# Residue changes in an antibody Fv designed against a halobacterial output domain

Target, a Halobacterial output domain-containing protein from Halobacteriales (possibly a single domain of it): MTLEVSVPDPPAQSEGAPGMGYNDVEPPEADASDDYHRDDIEAALAAGAWVDGFEAWAAQTELEESEFRLLERHGLVDGLDFFWDPASEAVAYHAPTLSDDAREALHGNAADVVDAELKSLGEHVSETLSEAYLVREDGRVRFVTEE

Starting Fv: VH: QVQLVQSGAEVKKPGASVKVSCKASGYTSTIKGISWVRQAPGQGLEWMGVIYNRYKTKYAQKLQGRVTMTTDTSTSTAYMELRSLRSDDTAVYYCARLKHGIMVVWGQGTTVTVSS VL: DIQMTQSPSSLSASVGDRVTITCRASEDIDKYLSWYQQKPGKAPKLLIYAASTLQTGVPSRFSGSGSGTDFTLTISSLQPEDFATYYCQQYYNGYTFGQGTKLEIK

The predicted pose of the binder on its target:
């Protein structure tokens, strides 16, 4: 069943030191590349990658509209973070965890489903960035940032 | 329409492991929440655990530490691995697709026999 | 863990009879209760979810009722194909099954 909601604005990407990668790893030194492609990724999200990824996710997600609104109210969609991962040579994502308040608004099984679907949204958007908004040229990468 | 097709029957010795597969097929091939349920001969249904979108697992307390559930989204296949097998693990193992916690589609079952 | 207790464990009935099976949860599960039918050698089949909602394709002779801790599955006029084992399952927190009710021909 397709989730039919308006596509929200793209999440703002973190200023300064990027968030943890996929693993709560200490952030790299600020001068060591904490801004690798973050401005370009943010521009690519605005250029269409966010809408494309969100719609791909919405077409197959099993979230109900009320569960999606809960994610929005608790800032969890806005908390999605996207960044270039040199090790995997792709765009990675970080999804925030559900707060205790968000989990209390759901019965136990629903909280697990909502948590998994938020990660699935992050994955669809990062895949869209990597597959449709990334150009690789002999060890260099750039992003499609204009429509 | 989604169908779940499971791997074939297995015969194992105590102490071994078994890994059962569950392939989703149909026009919507993205694998989602999959639960595993087993049924010993002549007994009722016993929930084993669930995996949601390859990220979130929850296992029955009885099986915690012996079971691992994974998915491979590229092949739309879920896996259940049960380790340190005992004779009382002899059962038919089912996968089921979850939708909002409801087991809406079931696989055909995989018989696992654990004997000396 | 939420325990689910079914009554009766087994039942003999004739074609045309009205049959009632009950399921009790150890704590309030709201309406998060499903019913499954299983025939020998076959996978279970979903009949009812959300306590009272019939799954698509399930005959209208099946009905479900209840909320909180006490739930009932009713078959209004038993047919030959209804002889099976029936399971309730809570899906409020965890996925606990009742022990089953075997419905046999008299």
């Amino acid at each position: 069943m397709t989730l039919e909601v308006s596509v929200p604005d793209p999440p703002a990407q973190s200023e300064g030191a990027p968030g943890m990668g996929y693993n709560d790893v200490e952030p790299p030194e600020a001068d060591a590349s904490d801004d690798y492609h973050r401005d370009d990724i943010e521009a690519a999200l605005a250029a269409g990658a966010w809408v494309d990824g969100f719609e791909a996710w919405a077409a197959q997600t099993e979230l109900e509209e009320s569960e999606f609104r809960l994610l929005e109210r608790h800032g969890l969609v806005d908390g999605l973070d996207f960044f270039w991962d040199p090790a995997s040579e792709a765009v990675a994502y970080h999804a925030p965890t559900l707060s205790d308040d968000a989990r209390e608004a759901l019965h136990g099984n629903a909280a697990d489903v909502v948590d998994a679907e938020l990660k699935s949204l992050g994955e669809h958007v990062s895949e869209t960035l990597s597959e449709a908004y990334l150009v690789r040229e002999d060890g260099r990468v750039r992003f499609v940032t204009e429509e | 329409q989604v169908q779940l097709v499971q791997s074939g029957a297995e015969v194992k010795k105590p102490g071994a492991s078994v890994k059962v597969s569950c392939k989703a097929s149909g026009y919507t091939s993205t694998i989602k929440g999959i639960s595993w349920v087993r049924q010993a001969p002549g007994q009722g249904l016993e929930w084993m655990g669930v995996i949601y979108n390859r990220y979130k697992t929850k296992y029955a307390q009885k099986l915690q530490g012996r079971v691992t559930m994974t998915t491979d989204t590229s092949t739309s296949t879920a896996y259940m691995e049960l380790r340190s097998l005992r004779s009382d693990d002899t059962a038919v193992y089912y996968c089921a697709r979850l939708k909002h916690g409801i087991m809406v589609v079931w696989g055909q079952g995989t018989t696992v026999t654990v004997s000396s | 863990d939420i325990q689910m207790t079914q009554s009766p464990s087994s039942l003999s009935a004739s074609v045309g009879d009205r049959v009632t099976i009950t399921c009790r949860a150890s704590e309030d599960i709201d309406k998060y209760l499903s019913w499954y039918q299983q025939k020998p050698g076959k996978a279970p089949k979903l009949l009812i979810y959300a306590a009272s909602t019939l799954q698509t394709g399930v005959p209208s002779r099946f009905s479900g009722s209840g909320s909180g801790t006490d739930f009932t599955l009713t078959i209004s006029s038993l047919q030959p194909e209804d002889f099976a084992t029936y399971y309730c399952q809570q899906y409020y927190n965890g996925y606990t099954f009742g022990q089953g009710t075997k419905l046999e021909i008299k």

The site comprised an acidic, mostly loop segment from Gln60 to Glu67, a loop at His107 and Gly108, a helical surface from Asn109 to Glu123, and the strand residue Tyr93. Binder residues carry the prefix H: (heavy) or L: (light), target residues carry none, and numbering is sequential along each chain. All structures and binding outcomes were computed, not measured. Each mutant was made from, and compared with, the best design so far, termed the incumbent.

## H:H100N/L:Y32H/L:Y92L

H:His100 lay against Glu62 and hydrogen-bonded to its backbone. L:Tyr32 and L:Tyr92 contacted His107, and the backbone of L:Tyr92 bonded to His107 and Asn109. For the mutant with asparagine, histidine and leucine, respectively, binding was expected to be much weaker than the starting design's. No reliable complex was obtained. Losing aromatic packing around His107 may have contributed, but the changes were not separated.

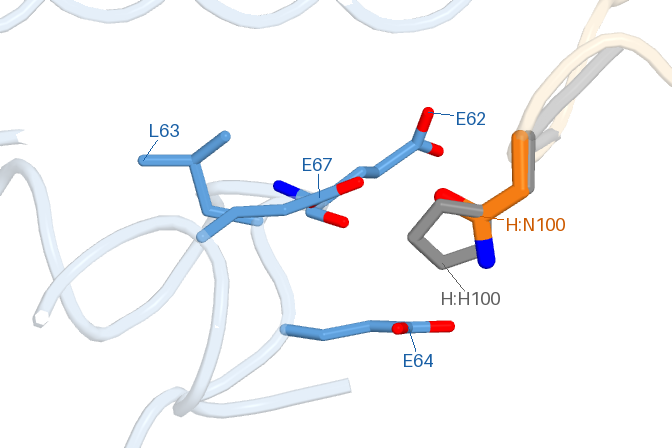
H:H100N overlaid on the earlier pose, with the old side chain gray, the new one orange, and target Glu62, Leu63, Glu64 and Glu67 blue. Here and below, any dashes link polar atoms that lie close in one sampled model; the text follows the consensus of the predictions, so the two can differ.

## H:N53G

H:Asn53 in CDR-H2 hydrogen-bonded to Glu117. With glycine in its place, the interface was predicted to become much stronger, and this mutant became the incumbent. Glycine made no persistent contact, but H:Tyr55 gained packing against Ala116 and Ser120. A smaller, more flexible residue probably let the loop settle against the helix.

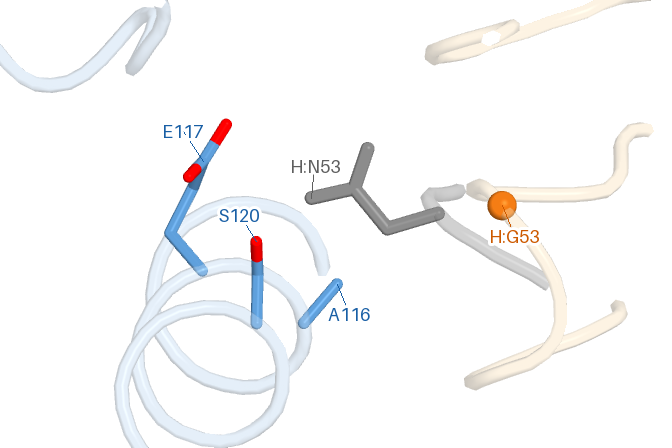
H:N53G with target Ala116, Glu117 and Ser120.

## H:R54L/L:Y92S/L:N93R

H:Arg54 formed a salt bridge with Glu123, L:Tyr92 engaged His107 and Asn109, and L:Asn93 rested on Gly108. Against the target, the mutant with leucine, serine and arginine performed far worse than the incumbent in the model. H:Leu54 and L:Arg93 only grazed the target, and L:Ser92 kept just the backbone bond to Asn109. H:Tyr55 lost much of its packing, although H:His100 gained a hydrogen bond to Glu67. Losses in both chains probably outweighed that gain.

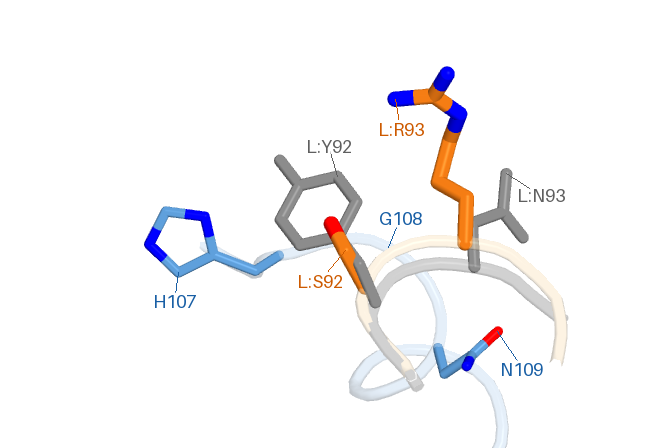
L:Y92S/L:N93R with target His107, Gly108 and Asn109.

## H:Y55G

H:Tyr55 lay across Ala116, Lys119, Ser120 and Glu123, hydrogen-bonding to the last. Glycine here was judged a loser for predicted binding, by a wide margin. The mutant could not be placed with confidence, suggesting that this version of the interface depended on the ring covering the helix.

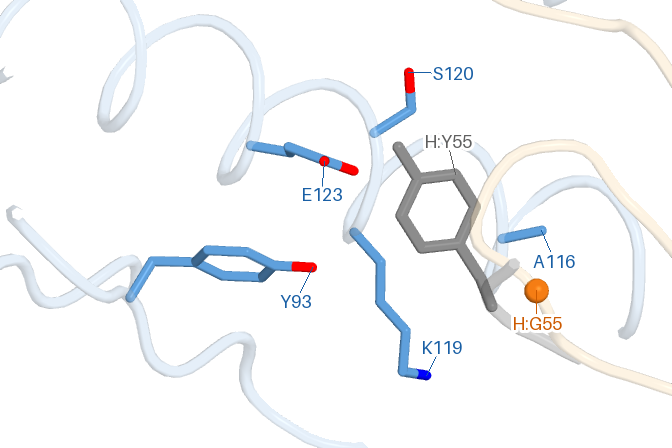
H:Y55G overlaid on the earlier pose, with target Ala116, Lys119, Ser120 and Glu123.

## H:R54Y/H:Y55F/H:K56H

H:Arg54 and H:Tyr55 both engaged Glu123, while H:Lys56 paired with Asp112 and Asp115 near the like-charged Arg103. Changing them to tyrosine, phenylalanine and histidine was expected to lower affinity. H:His56 hydrogen-bonded to both aspartates and H:Lys58 to Asn109, but H:Tyr54 and H:Phe55 made no lasting contact. Releasing the Glu123 end of the helix was a plausible cause.

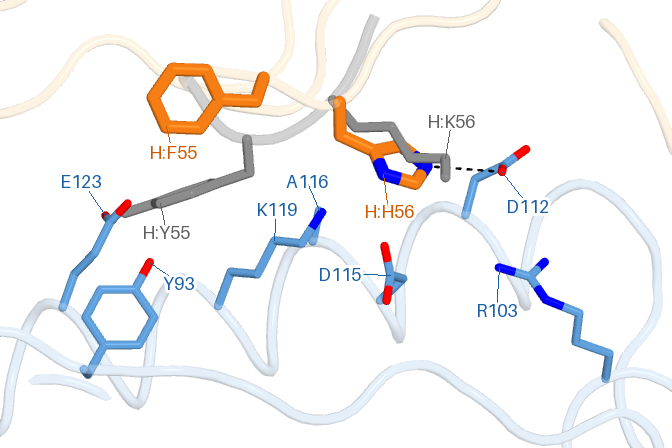
H:Y55F/H:K56H with target Asp112, Asp115, Ala116 and Glu123.

## H:K56P/L:Y95S

Proline replaced H:Lys56, the partner of Asp112 and Asp115, and serine replaced L:Tyr95, which leaned on Asn109. In the prediction, these changes seemed to hurt badly, and no dependable pose emerged. Proline may have distorted CDR-H2, or serine may have been too small to support Asn109.

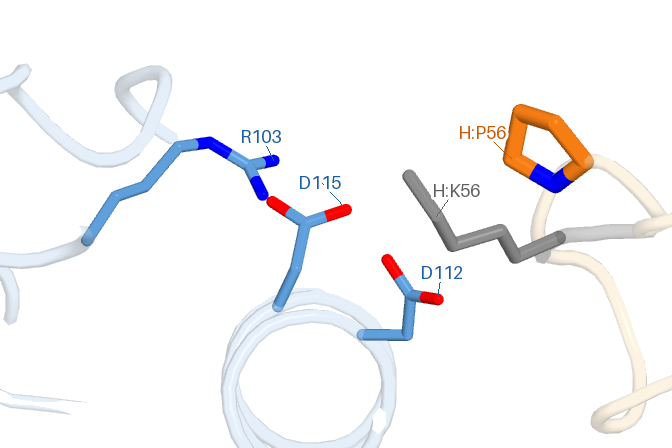
H:K56P overlaid on the earlier pose, with target Arg103, Asp112 and Asp115.

## H:K99I/L:G94Y

H:Lys99 only brushed Glu62, and the backbone of L:Gly94 hydrogen-bonded to Asn109. For the mutant with isoleucine and tyrosine, binding was expected to be much weaker than the incumbent's. Its binding mode was uncertain. Crowding beside Asn109 and loss of positive charge near the acidic loop were both possible causes.

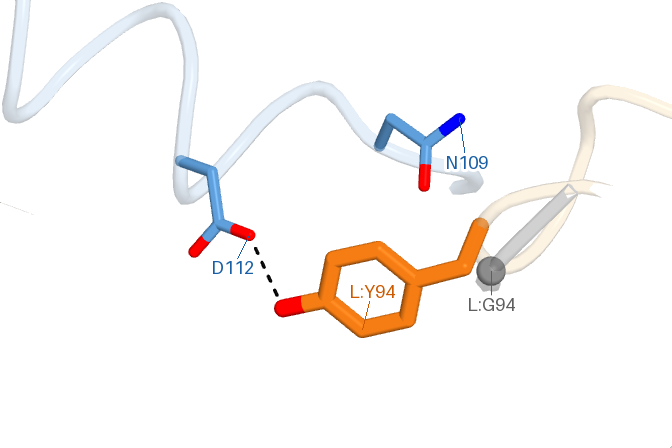
L:G94Y with target Asn109 and Asp112.

## H:Y55F

This change removed only the hydroxyl of H:Tyr55, which packed along the helix and hydrogen-bonded to Glu123. Under H:Y55F, the modelled interface became weaker. Phenylalanine retained the packing, and H:His100 gained contact with Glu64, but the bond to Glu123 disappeared. That bond probably accounted for the difference in this background.

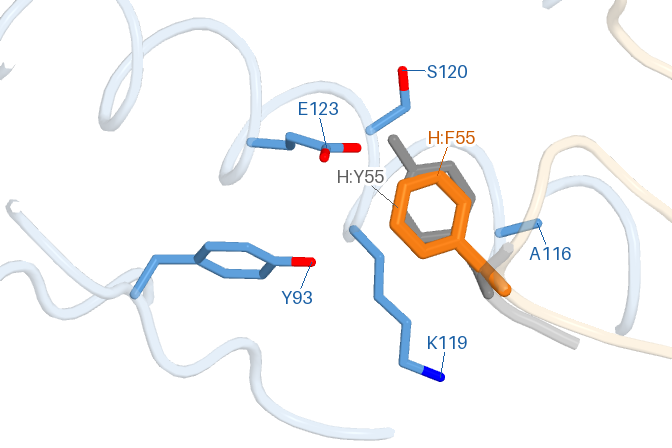
H:Y55F with target Ala116, Lys119, Ser120 and Glu123.

## L:Y32F

L:Tyr32 in CDR-L1 rested against His107. The phenylalanine mutant was computed to perform worse against the target than the incumbent. The pose shifted, and L:Phe32 had no stable contact. The hydroxyl may have helped orient the binder, although it had shown no hydrogen bond to the target that would explain this.

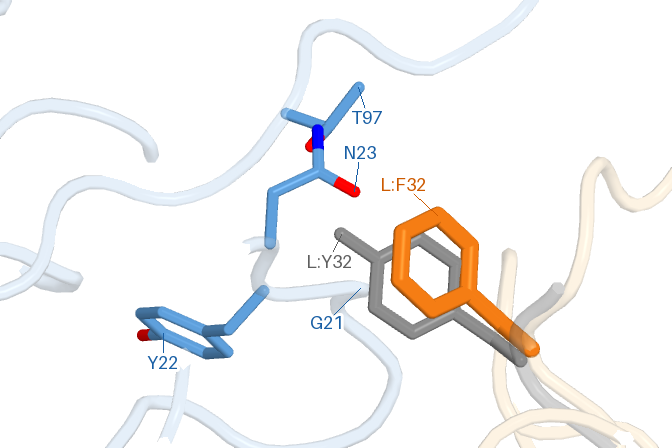
L:Y32F, with the earlier binder overlaid on the new pose beside target Gly21, Tyr22, Asn23 and Thr97.

## L:Y95H

L:Tyr95 in CDR-L3 packed against Asn109. Histidine here was rated a heavy loser for predicted binding. It scarcely reached Asn109, and the binder moved, separating H:Tyr55 from Glu123 and breaking the backbone bond from L:Tyr92 to His107. The smaller, more polar ring apparently failed to hold the Fv in position.

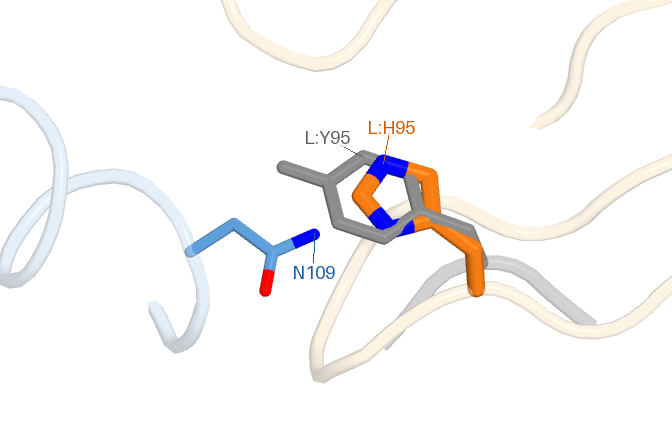
L:Y95H with target Asn109.

## L:Y95F

Phenylalanine kept the ring with which L:Tyr95 met Asn109, but lacked its hydroxyl. The change was expected to lower affinity sharply. No trustworthy pose resulted, and the incumbent's contacts did not explain why it was so sensitive to this hydroxyl.

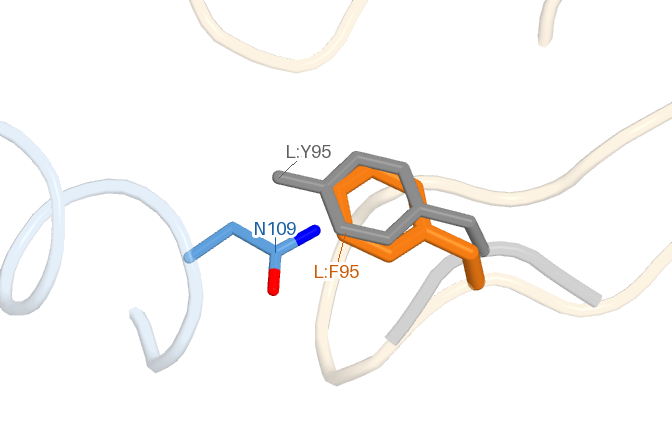
L:Y95F overlaid on the earlier pose, with target Asn109.

## H:K32L/H:Y55F/H:K56L

H:Lys32 contacted Glu62 and paired with Glu117, H:Tyr55 bonded to Glu123, and H:Lys56 paired with Asp112 and Asp115. Leucine at both lysines and phenylalanine at the tyrosine seemed to do little to predicted binding, and the incumbent was retained. H:Leu32 lost touch with the target, H:Leu56 lay on Asp112, and H:Phe55 kept its packing and added a backbone hydrogen bond to Lys119. Together with new contacts from H:Lys58, H:Lys99 and L:Tyr92, this may have offset the lost salt bridges.

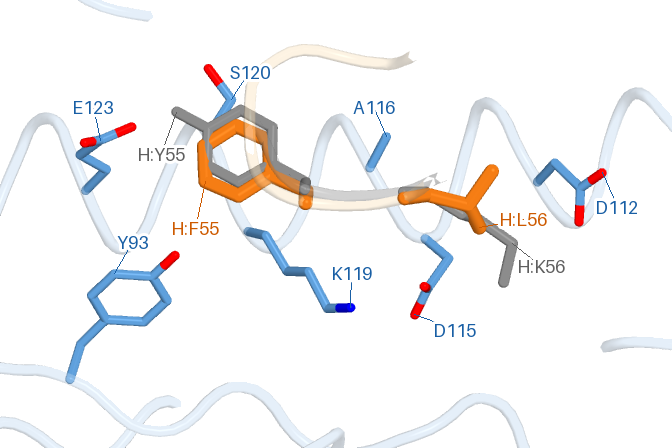
H:Y55F/H:K56L with target Asp112, Asp115, Lys119 and Glu123.

## L:Y95W

Tryptophan replaced L:Tyr95 beside Asn109. For this mutant, binding was expected to be weaker than the incumbent's. The indole still packed against Asn109, but H:Lys32 lost its contact with Glu62. The larger ring may have fitted at some cost elsewhere in the interface.

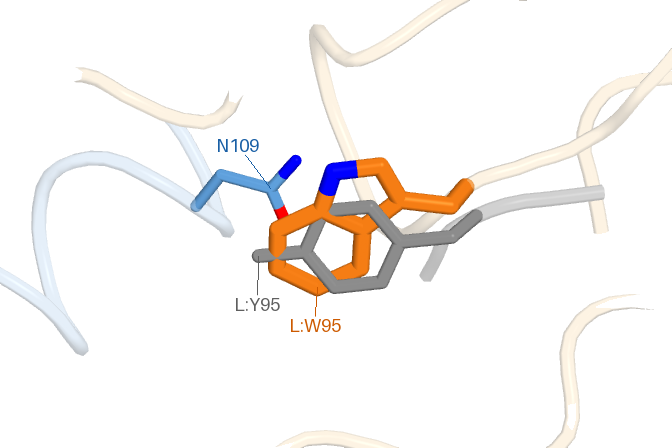
L:Y95W with target Asn109.

## H:K56V/H:H100R

H:Lys56 paired with Asp112 and Asp115 close to Arg103, and H:His100 bonded to the Glu62 backbone. With valine and arginine, respectively, the interface was predicted to become stronger, and the mutant became the incumbent. H:Arg100 kept the backbone bond and added salt bridges to Glu64 and Glu67. H:Val56 packed against Asp112, Asp115 and Ala116, and H:Lys58 gained a hydrogen bond to Asn109. The long, cationic arginine plausibly suited the acidic segment, while valine may have relieved repulsion from Arg103. Neither change was tested alone.

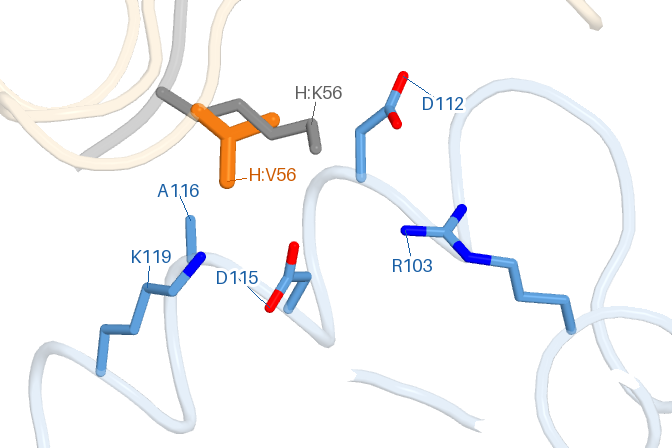
H:K56V with target Arg103, Asp112, Asp115 and Ala116.

## H:R54A/H:Y55G/H:G101T

H:Arg54 paired with Glu123, H:Tyr55 covered the helix from Ala116 to Glu123, and H:Gly101 had no regular contact. Against the target, the mutant with alanine, glycine and threonine performed better in the model and replaced the incumbent. H:Ala54 packed against Lys119 and H:Thr101 against Asn109, while H:Gly55 made no lasting contact. H:Lys32 exchanged its Glu117 salt bridge for a bond to the Gln60 backbone, the H:Arg100 backbone bonded to Glu62, and H:Val56 left the aspartates.

H:Y55G alone had been strongly disfavored in an earlier background. Firmer anchoring through CDR-H3, or the smaller neighbor at H:54, may have made the ring dispensable, but no single change could be credited.

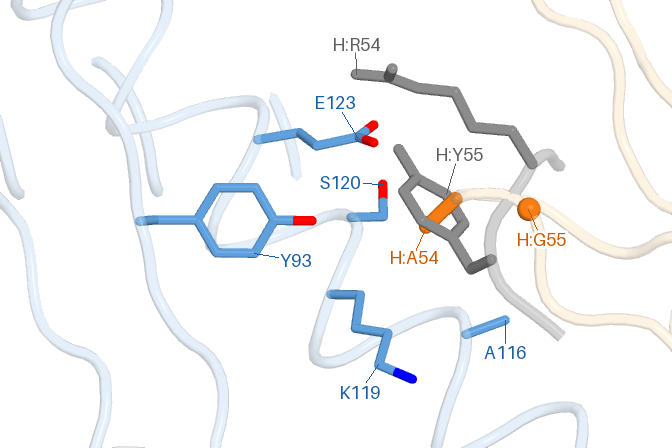
H:R54A/H:Y55G with target Ala116, Lys119, Ser120 and Glu123.

## L:Y91L

L:Tyr91 hydrogen-bonded to Asn109 through its backbone. Leucine here was judged neutral for predicted binding and was not carried forward. The bond persisted, and H:Lys32 regained its salt bridge to Glu117. A contact made by the main chain presumably had little need of the ring.

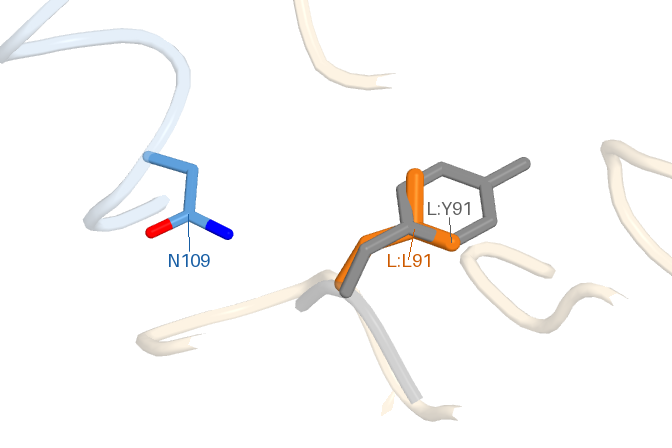
L:Y91L with target Asn109.

## L:Y95F in the later background

L:Tyr95, still resting on Asn109, was again changed to phenylalanine. The change was expected to leave affinity about intact, and the incumbent stood. L:Phe95 kept the packing, and the salt bridge from H:Lys32 to Glu117 returned. The contrast with the earlier large loss suggested that the intervening heavy-chain changes, which added contacts to Asn109, had reduced reliance on the hydroxyl.

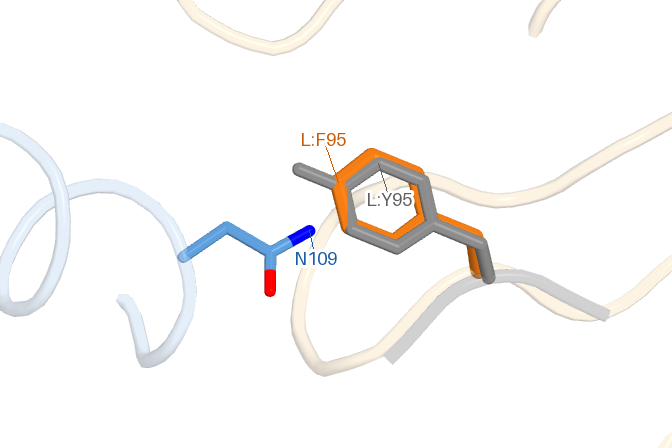
L:Y95F with target Asn109.

## Final design and preferences of the site

The best design carried H:N53G/H:R54A/H:Y55G/H:K56V/H:H100R/H:G101T with an unchanged light chain. Its interface was modelled with confidence, and its predicted binding was far better than that of the starting Fv.

Final Fv: VH: QVQLVQSGAEVKKPGASVKVSCKASGYTSTIKGISWVRQAPGQGLEWMGVIYGAGVTKYAQKLQGRVTMTTDTSTSTAYMELRSLRSDDTAVYYCARLKRTIMVVWGQGTTVTVSS VL: DIQMTQSPSSLSASVGDRVTITCRASEDIDKYLSWYQQKPGKAPKLLIYAASTLQTGVPSRFSGSGSGTDFTLTISSLQPEDFATYYCQQYYNGYTFGQGTKLEIK

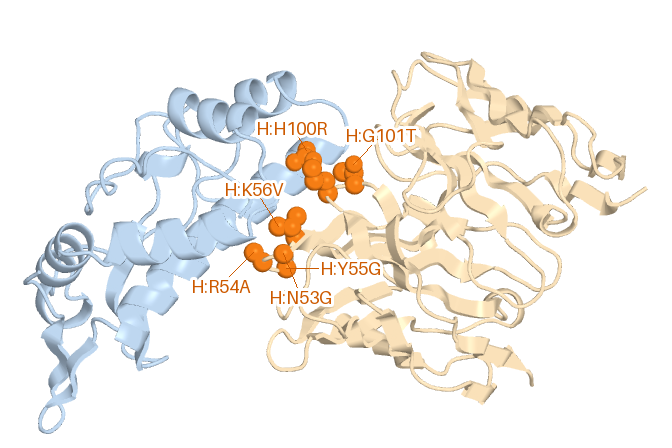
The final complex, with the target pale blue, the binder pale orange, and side chains that differ from the start as orange spheres.

The predictions favored a binder that surrounded Asn109, using backbone hydrogen bonds from L:91, L:92 and L:94, packing from H:Thr101 and a six-membered aromatic ring at L:95, and a hydrogen bond from H:Lys58, which also paired with Asp112. L:Tyr92 covered the neighboring His107. At the acidic segment, the preferred design presented long cationic side chains, with H:Arg100 reaching Glu62, Glu64 and Glu67 and H:Lys32 meeting Gln60 and Glu62. Along the helix, it combined H:Tyr52 on Asp112 and Val113 with small, uncharged residues from H:53 to H:56. Of the changes adopted, only glycine at H:53 showed its benefit in isolation.

The predictions disfavored histidine or tryptophan at L:95 and phenylalanine at L:32, as well as combinations that put proline at H:56, added bulk at L:94 or removed the ring at L:92. Loss of the H:Tyr55 ring or the L:Tyr95 hydroxyl was tolerated only in designs with more extensive CDR-H3 contacts, so the predictions favored keeping both until such support was in place.